# Tuning a nanobody against the hydrogenase subunit HndA

The target was NADP-reducing hydrogenase subunit HndA from Anaerohalosphaera lusitana, or possibly one domain of it: MFRRKKKLEITICMGSSCFSRGSRDSLEVLQKYLEEEGLEEKVDLRGALCMGNCKKGPNMVVSDEEYENVTPGTVVDIVKHHLERK

The starting binder was a 125-residue nanobody: QVQLVESGGGSVQAGGSLRLSCAASGSTDSIEEMGWFRQAPGKEREGVAALDRDYGRTYYADSVKGRFTVSLDNAKNTVYLQMNSLKPEDTALYYCAALDFHKGPSGGYRFEIYWGQGTQVTVSA

Predicted starting complex, target first:
């Protein structure tokens, strides 16, 4: 019925350097948030091999906006901001 | 499980070309991205090039842009790296990588990165 709205696309860098800088922890925190709030159908979560700026910390892209140095402490707030605007 | 088999490495003089291949086999349906990393002796492994299977987007390290081209043959589950205008600095062990990102049997998102054994590229001055 209400399937015309596109899901929020989230891409998390998952290269070996990003893992050492916390991408795995951020993914776990985000996943728990989505499950607890029943938001899994509103989000299309994807991974990408990190090819570039791992020195700036773990990167995340939400829709067309790039976020650098994403942490477990900020990842939910970033995604919640985008979900509240939609 | 996914197995990756690289081939095409070798020795070449500066300015030469090589084409690396990486054939993927096994449970490949949830592989979202394939790419190439390299590691020179005494250095950390670095990303070289990658290709997103769903959207076809390609990514390149700045040091190889304009010289290397990544491509994918979906029918063969094979990713290629065409390396042109090779420099001694490109000397390294080149690894194929595949990112498997999916929802696991217990729920939740899971990912794994599969690695090949590596293929040596040596570029002489």
């Amino acid at each position: 019925m209400f399937r015309r709205k596109k899901k929020l696309e989230i891409t998390i860098c998952m290269g070996s350097s990003c893992f050492s800088r916390g991408s795995r922890d951020s993914l776990e925190v985000l996943q728990k948030y989505l499950e607890e709030e029943g938001l899994e159908e509103k989000v299309d979560l994807r991974g990408a091999l990190c090819m570039g700026n791992c020195k700036k910390g773990p990167n995340m892209v939400v829709s067309d906006e790039e976020y650098e140095n994403v942490t477990p402490g900020t990842v939910v707030d970033i995604v919640k901001h985008h979900l509240e605007r939609k | 499980q996914v197995q990756l088999v690289e081939s095409g490495g070798g020795s070449v003089q500066a300015g030469g070309s090589l084409r690396l291949s990486c054939a993927a086999s096994g449970s490949t349906d949830s592989i979202e991205e394939m790419g190439w990393f390299r590691q020179a002796p005494g250095k950390e492994r670095e990303g070289v090039a990658a290709l997103d299977r769903d959207y076809g987007r390609t990514y390149y390290a700045d040091s190889v842009k304009g010289r290397f081209t990544v491509s994918l043959d979906n029918a063969k589950n094979t990713v290629y790296l065409q390396m042109n205008s090779l420099k001694p600095e490109d000397t390294a062990l080149y690894y194929c990588a595949a990112l498997d990102f999916h929802k696991g049997p217990s729920g939740g998102y899971r990912f794994e990165i599969y690695w090949g054994q590596g293929t040596q590229v040596t570029v002489s001055a």

The site spanned the target's Leu45 to Leu49 strand, the neighboring Met14 and Met51, and a helix carrying Arg24, Leu27 and Gln31. The nanobody's CDR3 lay across strand and helix, while CDR1 and CDR2 gathered around the strand. Numbering is sequential along each chain, with no antibody scheme.

All structures and outcomes here came from prediction, so real binding may differ. Each mutant was built on and compared with the parent, meaning the best design up to that point.

## 1. Leu99Ile + Phe101Asp

In CDR3, Leu99 rested on target Met14 and Gly47 to Leu49, while Phe101 covered target Met14, Leu27 and Leu45 to Gly47. Predicted affinity was essentially unchanged, and the parent stayed. The nanobody shifted, Ile99 lost Met14, and Asp101 traded the ring's packing for a salt bridge to target Arg46, which may have offset the loss.

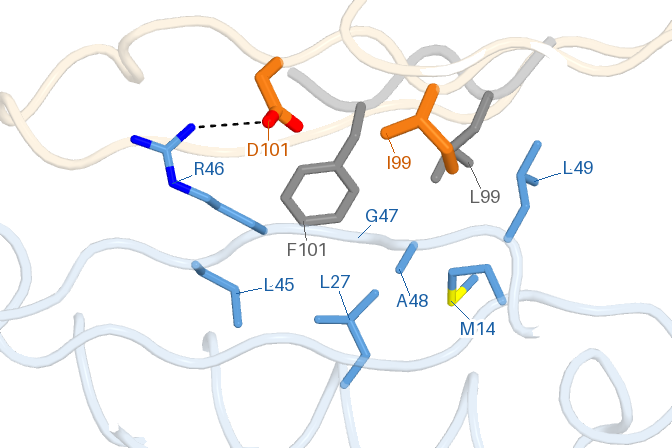
Leu99Ile + Phe101Asp near Met14, Leu27 and Leu45 to Leu49, with old side chains gray, new ones orange and target residues blue. Here and below, any dashes link polar atoms that lie close in one sampled model; only those that persist from model to model count as bonds in the text.

## 2. Tyr59Arg + Phe111Tyr

Tyr59 in CDR2 touched target Met51, and Phe111 in CDR3 sat against target Met14, Phe19, Arg24 and Leu27. The mutant scored above the parent and replaced it. Arg59 kept Met51 and hydrogen bonded to the target's Leu49 backbone. Tyr111 packed on Met14 and Arg24, also hydrogen bonding to the latter. Either new bond could have helped.

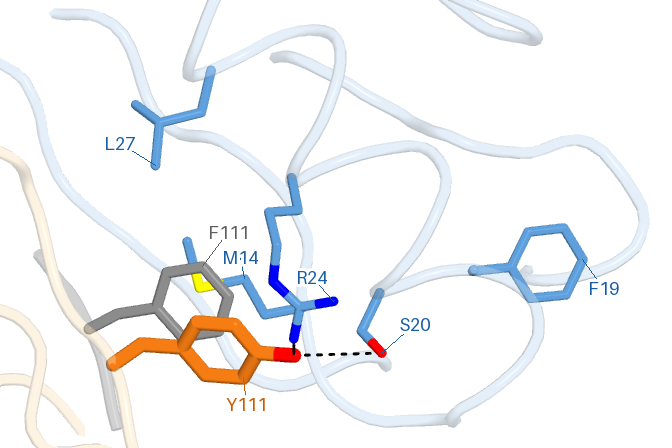
Phe111Tyr beside target Met14, Phe19, Arg24 and Leu27.

## 3. Glu32Leu + Phe101Trp + Gly108Trp

Glu32 in CDR1 lay on target Arg46 and hydrogen bonded to the target's Gly47 backbone. Phe101 occupied the patch between strand and helix, and Gly108 in CDR3 only grazed target Gln31.

Predicted affinity rose, and all three mutations were kept. Leu32 retained only the Arg46 packing. Trp101 preserved the old contacts and added a hydrogen bond to the target's Leu45 backbone. Trp108 reached target Gln31, Lys32 and Glu35, hydrogen bonding to the last. The larger footprint probably helped, though no mutation was isolated.

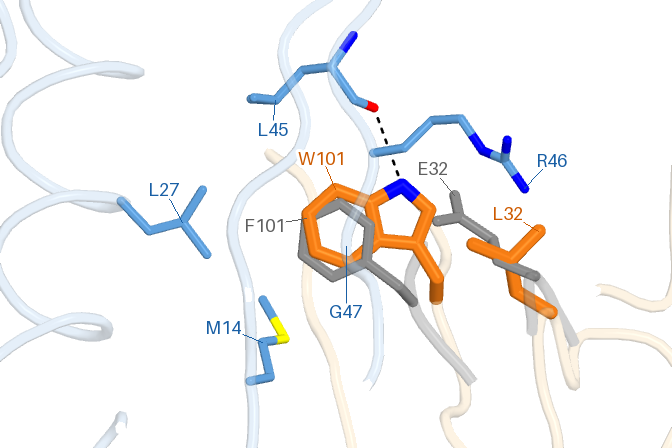
Phe101Trp + Glu32Leu with target Met14, Leu27 and Leu45 to Gly47.

## 4. Tyr109Ala + Tyr111Arg + Ile113Val

In CDR3, Tyr109 packed on target Leu45 and made a backbone hydrogen bond to Gln31. Tyr111 contacted target Met14, Arg24 and Leu27, and Ile113 touched Met14 and Leu49.

This mutant was far inferior by the score and was dropped. Ala109 scarcely reached the target, Arg111 kept Leu27 and bonded to Gln31, and Val113 held its contacts and added Gly15. Binder Trp108 also lost Lys32 and Glu35, suggesting that removing two rings loosened the loop along the helix.

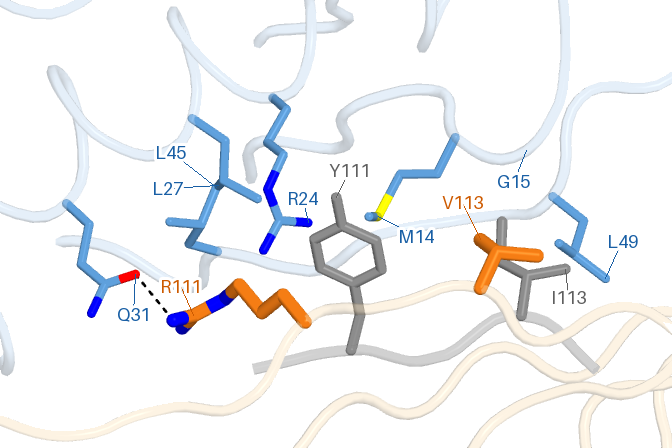
Tyr111Arg + Ile113Val around target Met14, Arg24, Leu27, Gln31 and Leu49.

## 5. Leu32Asn + Tyr109Trp

Leu32 leaned on target Arg46, and Tyr109 contacted target Gln31 and Leu45. The mutant scored level with the parent, which was retained. Asn32 exchanged packing for a hydrogen bond to the target's Gly47 backbone. Trp109 reproduced the tyrosine's contacts, so the bigger ring apparently added little.

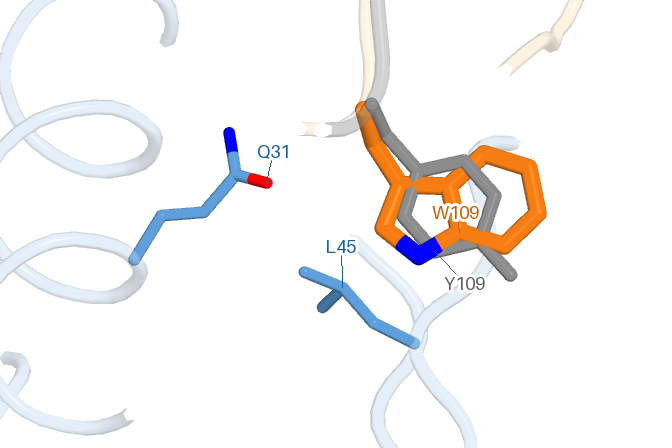
Tyr109Trp next to target Gln31 and Leu45.

## 6. Tyr55Leu + Trp108Arg

Tyr55 in CDR2 now only brushed target Arg46, while Trp108 lay along target Gln31, Lys32 and Glu35. Predicted affinity rose, making this the new parent. Leu55 packed on Arg46. Arg108 still covered Gln31 and Lys32 but formed a salt bridge with Glu35. A long, positive side chain plausibly suited this acidic spot, although Leu55 may have contributed.

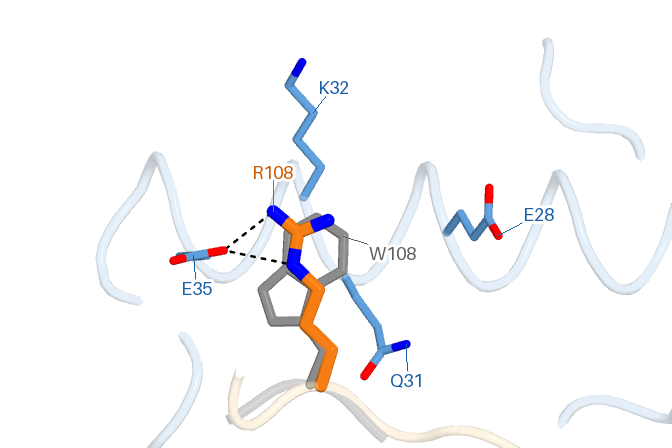
Trp108Arg with target Glu28, Gln31, Lys32 and Glu35.

## 7. Leu99Trp + Trp101Asn

Leu99 contacted target Met14 and Gly47 to Leu49. Trp101 covered target Leu27 and Leu45 to Gly47, with its hydrogen bond to Leu45. The mutant scored far below the parent and was discarded. No reliable binding pose emerged, so crowding at 99 and lost packing at 101 were only guesses at the cause.

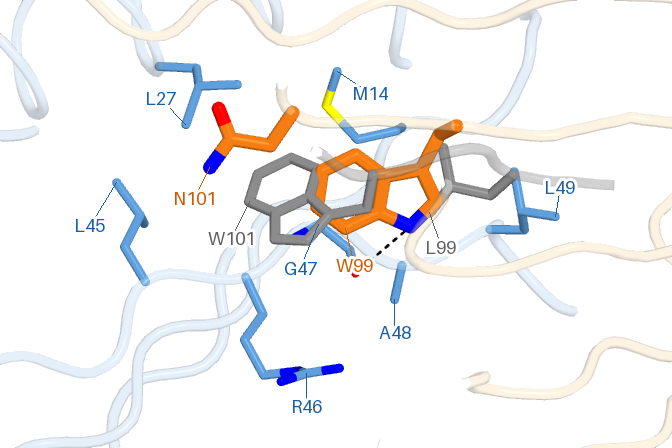
Leu99Trp + Trp101Asn with target Met14, Leu27 and Leu45 to Leu49.

## 8. Trp101Asn + Tyr111Arg

Trp101 lay on the target strand and Tyr111 on target Met14 and Arg24, with both touching Leu27. Predicted affinity fell steeply, and the parent stood. Again the nanobody could not be placed with confidence. Stripping both rings from this largely hydrophobic patch probably removed its main anchor.

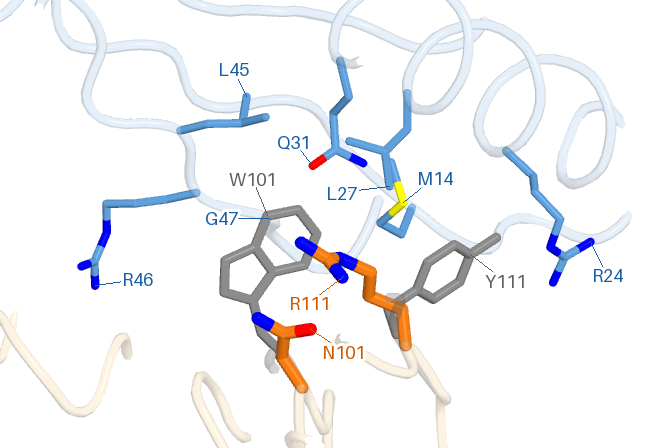
Tyr111Arg + Trp101Asn, overlaid on the parent's pose, with target Met14, Arg24, Leu27 and Leu45 to Gly47.

## 9. Trp101Gln

Here only Trp101, which spanned target Leu27 and Leu45 to Gly47, was changed. The mutant was inferior by the score, so tryptophan stayed. Gln101 made just a hydrogen bond to the target's Gly47 backbone, which apparently could not replace the ring's packing. Asp101 had been tolerated in mutant 1, but with a salt bridge, a second mutation and a shifted pose.

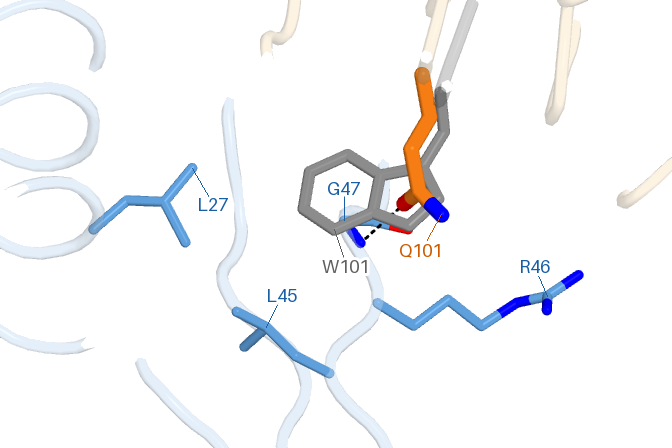
Trp101Gln beside target Leu27 and Leu45 to Gly47.

## 10. Leu32Tyr

Leu32 had been packing against target Arg46. Predicted affinity fell, and leucine was kept. Tyr32 both packed on Arg46 and hydrogen bonded to it, but binder Leu55 lost Arg46 and framework Phe37 lost target Cys50. The ring may have displaced its neighbors, yet other framework contacts appeared, so the contacts did not fully explain the drop.

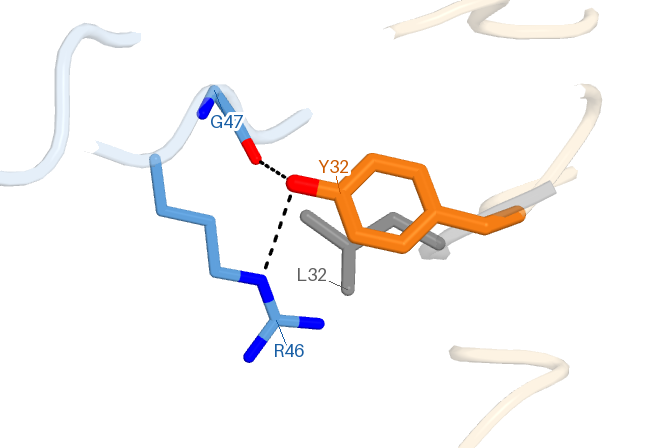
Leu32Tyr near target Arg46 and Gly47.

## 11. Leu32Tyr + Tyr111His

Leu32 touched target Arg46, and Tyr111 bridged target Met14, Arg24 and Leu27. The pair scored far below the parent and was set aside. Tyr32 hardly reached Arg46, while His111 touched Met14 and Phe19 but neither Arg24 nor Leu27. The drop exceeded that of Leu32Tyr alone, suggesting a further cost for leaving the helix.

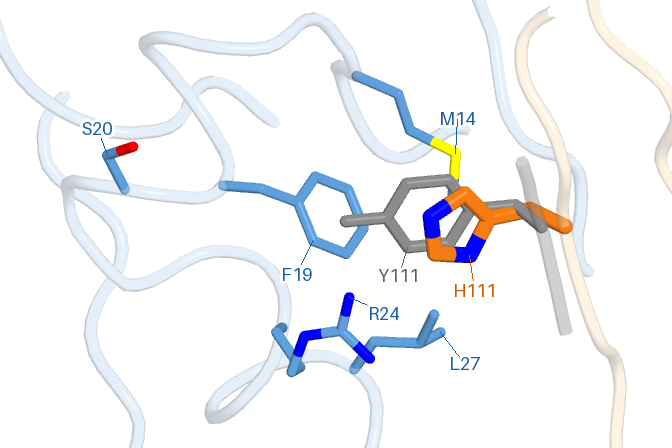
Tyr111His among target Met14, Phe19, Arg24 and Leu27.

## 12. Asp52Asn + Arg108Asn + Tyr111Leu

Asp52 in CDR2 formed a salt bridge with target Arg46, as Arg108 did with target Glu35. Tyr111 packed on target Met14, Arg24 and Leu27.

A large fall in predicted affinity left the parent in place. Asn52 had no stable contact, Asn108 only skimmed Gln31, and binder Leu32 and Leu55 came off Arg46. Leu111 kept Met14 and Leu27 and made a backbone hydrogen bond to Arg24. The two lost salt bridges were likely contributors, though Leu111 could not be cleared.

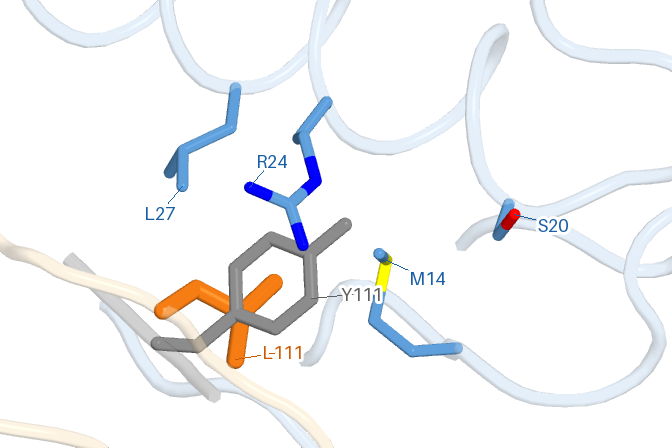
Tyr111Leu with target Met14, Ser20, Arg24 and Leu27.

## 13. Tyr111Arg

This time Tyr111, resting on target Met14, Arg24 and Leu27, was replaced alone. The mutant scored below the parent and was not kept. Arg111 packed on Met14 and Phe19 and bonded to the Met14 backbone, but abandoned Arg24 and Leu27. Lost helix packing, perhaps with repulsion from Arg24, was the likely cost.

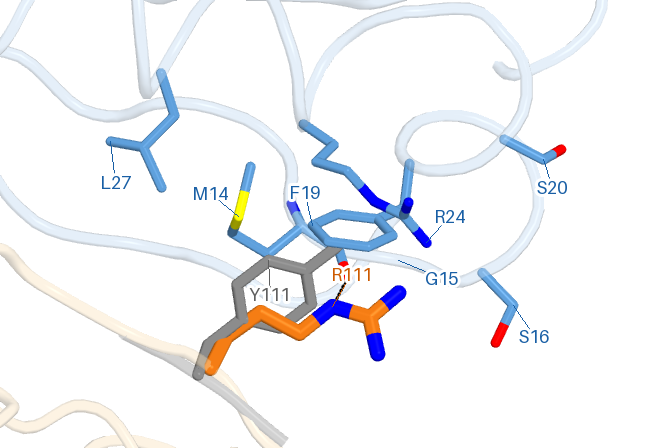
Tyr111Arg near target Met14, Phe19, Arg24 and Leu27.

## 14. Ala50Ile + Arg108Asp

Ala50 in CDR2 made only glancing contact with target Met51, while Arg108 covered target Gln31 and Lys32 and paired with Glu35. By the score this mutant was inferior, and the parent remained. Ile50 gained packing on target Leu49 and Met51, but Asp108 barely met Gln31. A short acid facing a glutamate probably cost more than the isoleucine could return.

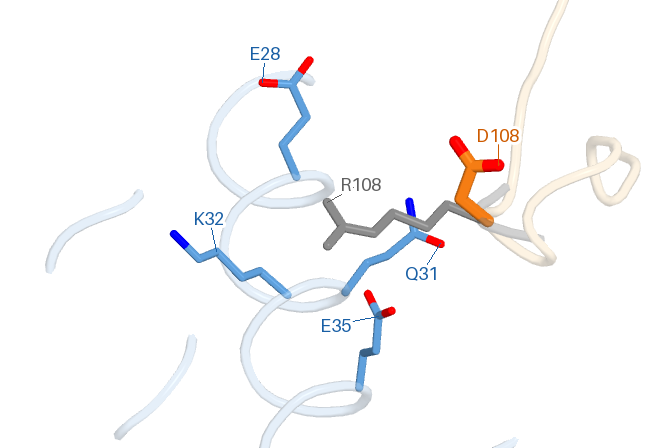
Arg108Asp by target Glu28, Gln31, Lys32 and Glu35.

## 15. Ile113His

Ile113 packed against target Met14 and Leu49. Predicted affinity rose, and this mutant became the parent. His113 gave up Leu49 but kept Met14, hydrogen bonded to its backbone and reached target Ser16. Binder Trp101 also regained Met14. A ring that could both pack and hydrogen bond seemed to suit this more polar edge of the site.

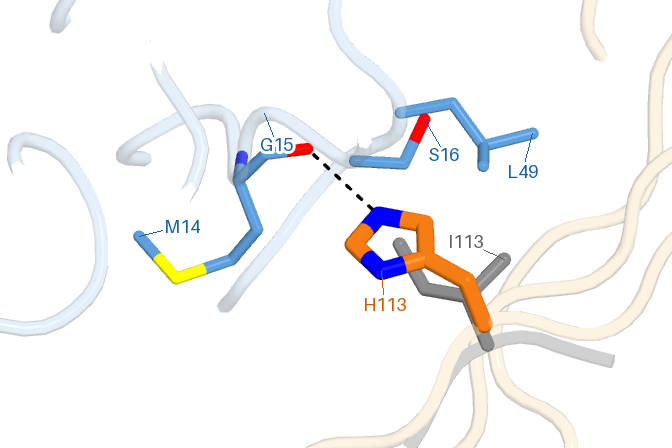
Ile113His with target Met14, Gly15, Ser16 and Leu49.

## 16. Leu55Ile + Tyr109Gly

Leu55 lay on target Arg46, and Tyr109 packed on target Leu45 while its backbone bonded to Gln31. The mutant scored far below the parent and was dropped. Ile55 nearly lost Arg46. Gly109 kept the backbone bond but not Leu45, and binder Arg108 and His113 lost target Lys32 and Ser16, respectively. Glycine may have made CDR3 too flexible, although Ile55 could share the blame.

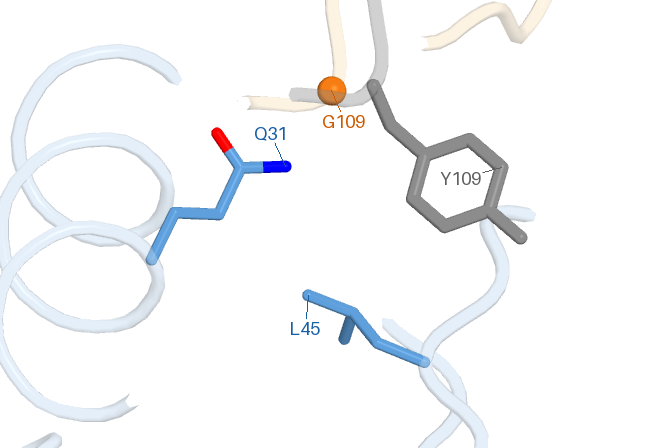
Tyr109Gly beside target Gln31 and Leu45.

## What the predictions favored

Mutant 15 was the best overall, scoring far above the start with a confidently predicted interface. It carried Glu32Leu + Tyr55Leu + Tyr59Arg + Phe101Trp + Gly108Arg + Phe111Tyr + Ile113His.

Its sequence was: QVQLVESGGGSVQAGGSLRLSCAASGSTDSILEMGWFRQAPGKEREGVAALDRDLGRTRYADSVKGRFTVSLDNAKNTVYLQMNSLKPEDTALYYCAALDWHKGPSGRYRYEHYWGQGTQVTVSA

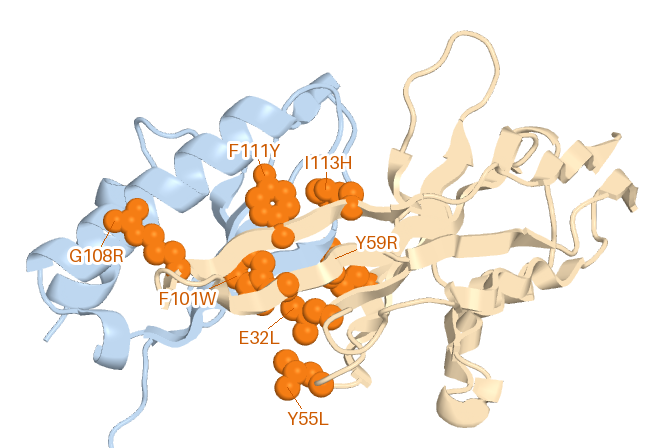
The final complex, with the target pale blue, the binder pale orange and side chains changed from the start as orange spheres.

The predictions favored aromatic rings over the target's Met14, Leu27 and Leu45 patch. Tryptophan at binder position 101 and tyrosine at 111 had the clearest support, since single replacements at each scored lower. Position 109 accepted tyrosine or tryptophan, and Leu99 covered the adjoining strand.

Around that core, the preferred binder offered complementary charges: Arg108 for target Glu28 and Glu35, and Asp52 and Asp54 for target Arg46, with Leu32 and Leu55 packing alongside. Backbone hydrogen bonds completed the fit, from binder Glu33 and Arg59 to target Leu49, and from His113 to target Met14.

The changes to avoid were tyrosine at 32, glutamine at 101 and arginine at 111. With less certainty, because they came only in combinations, the predictions also disfavored asparagine at 101, short neutral or acidic residues at 108, tiny residues at 109 and removing the charge at 52.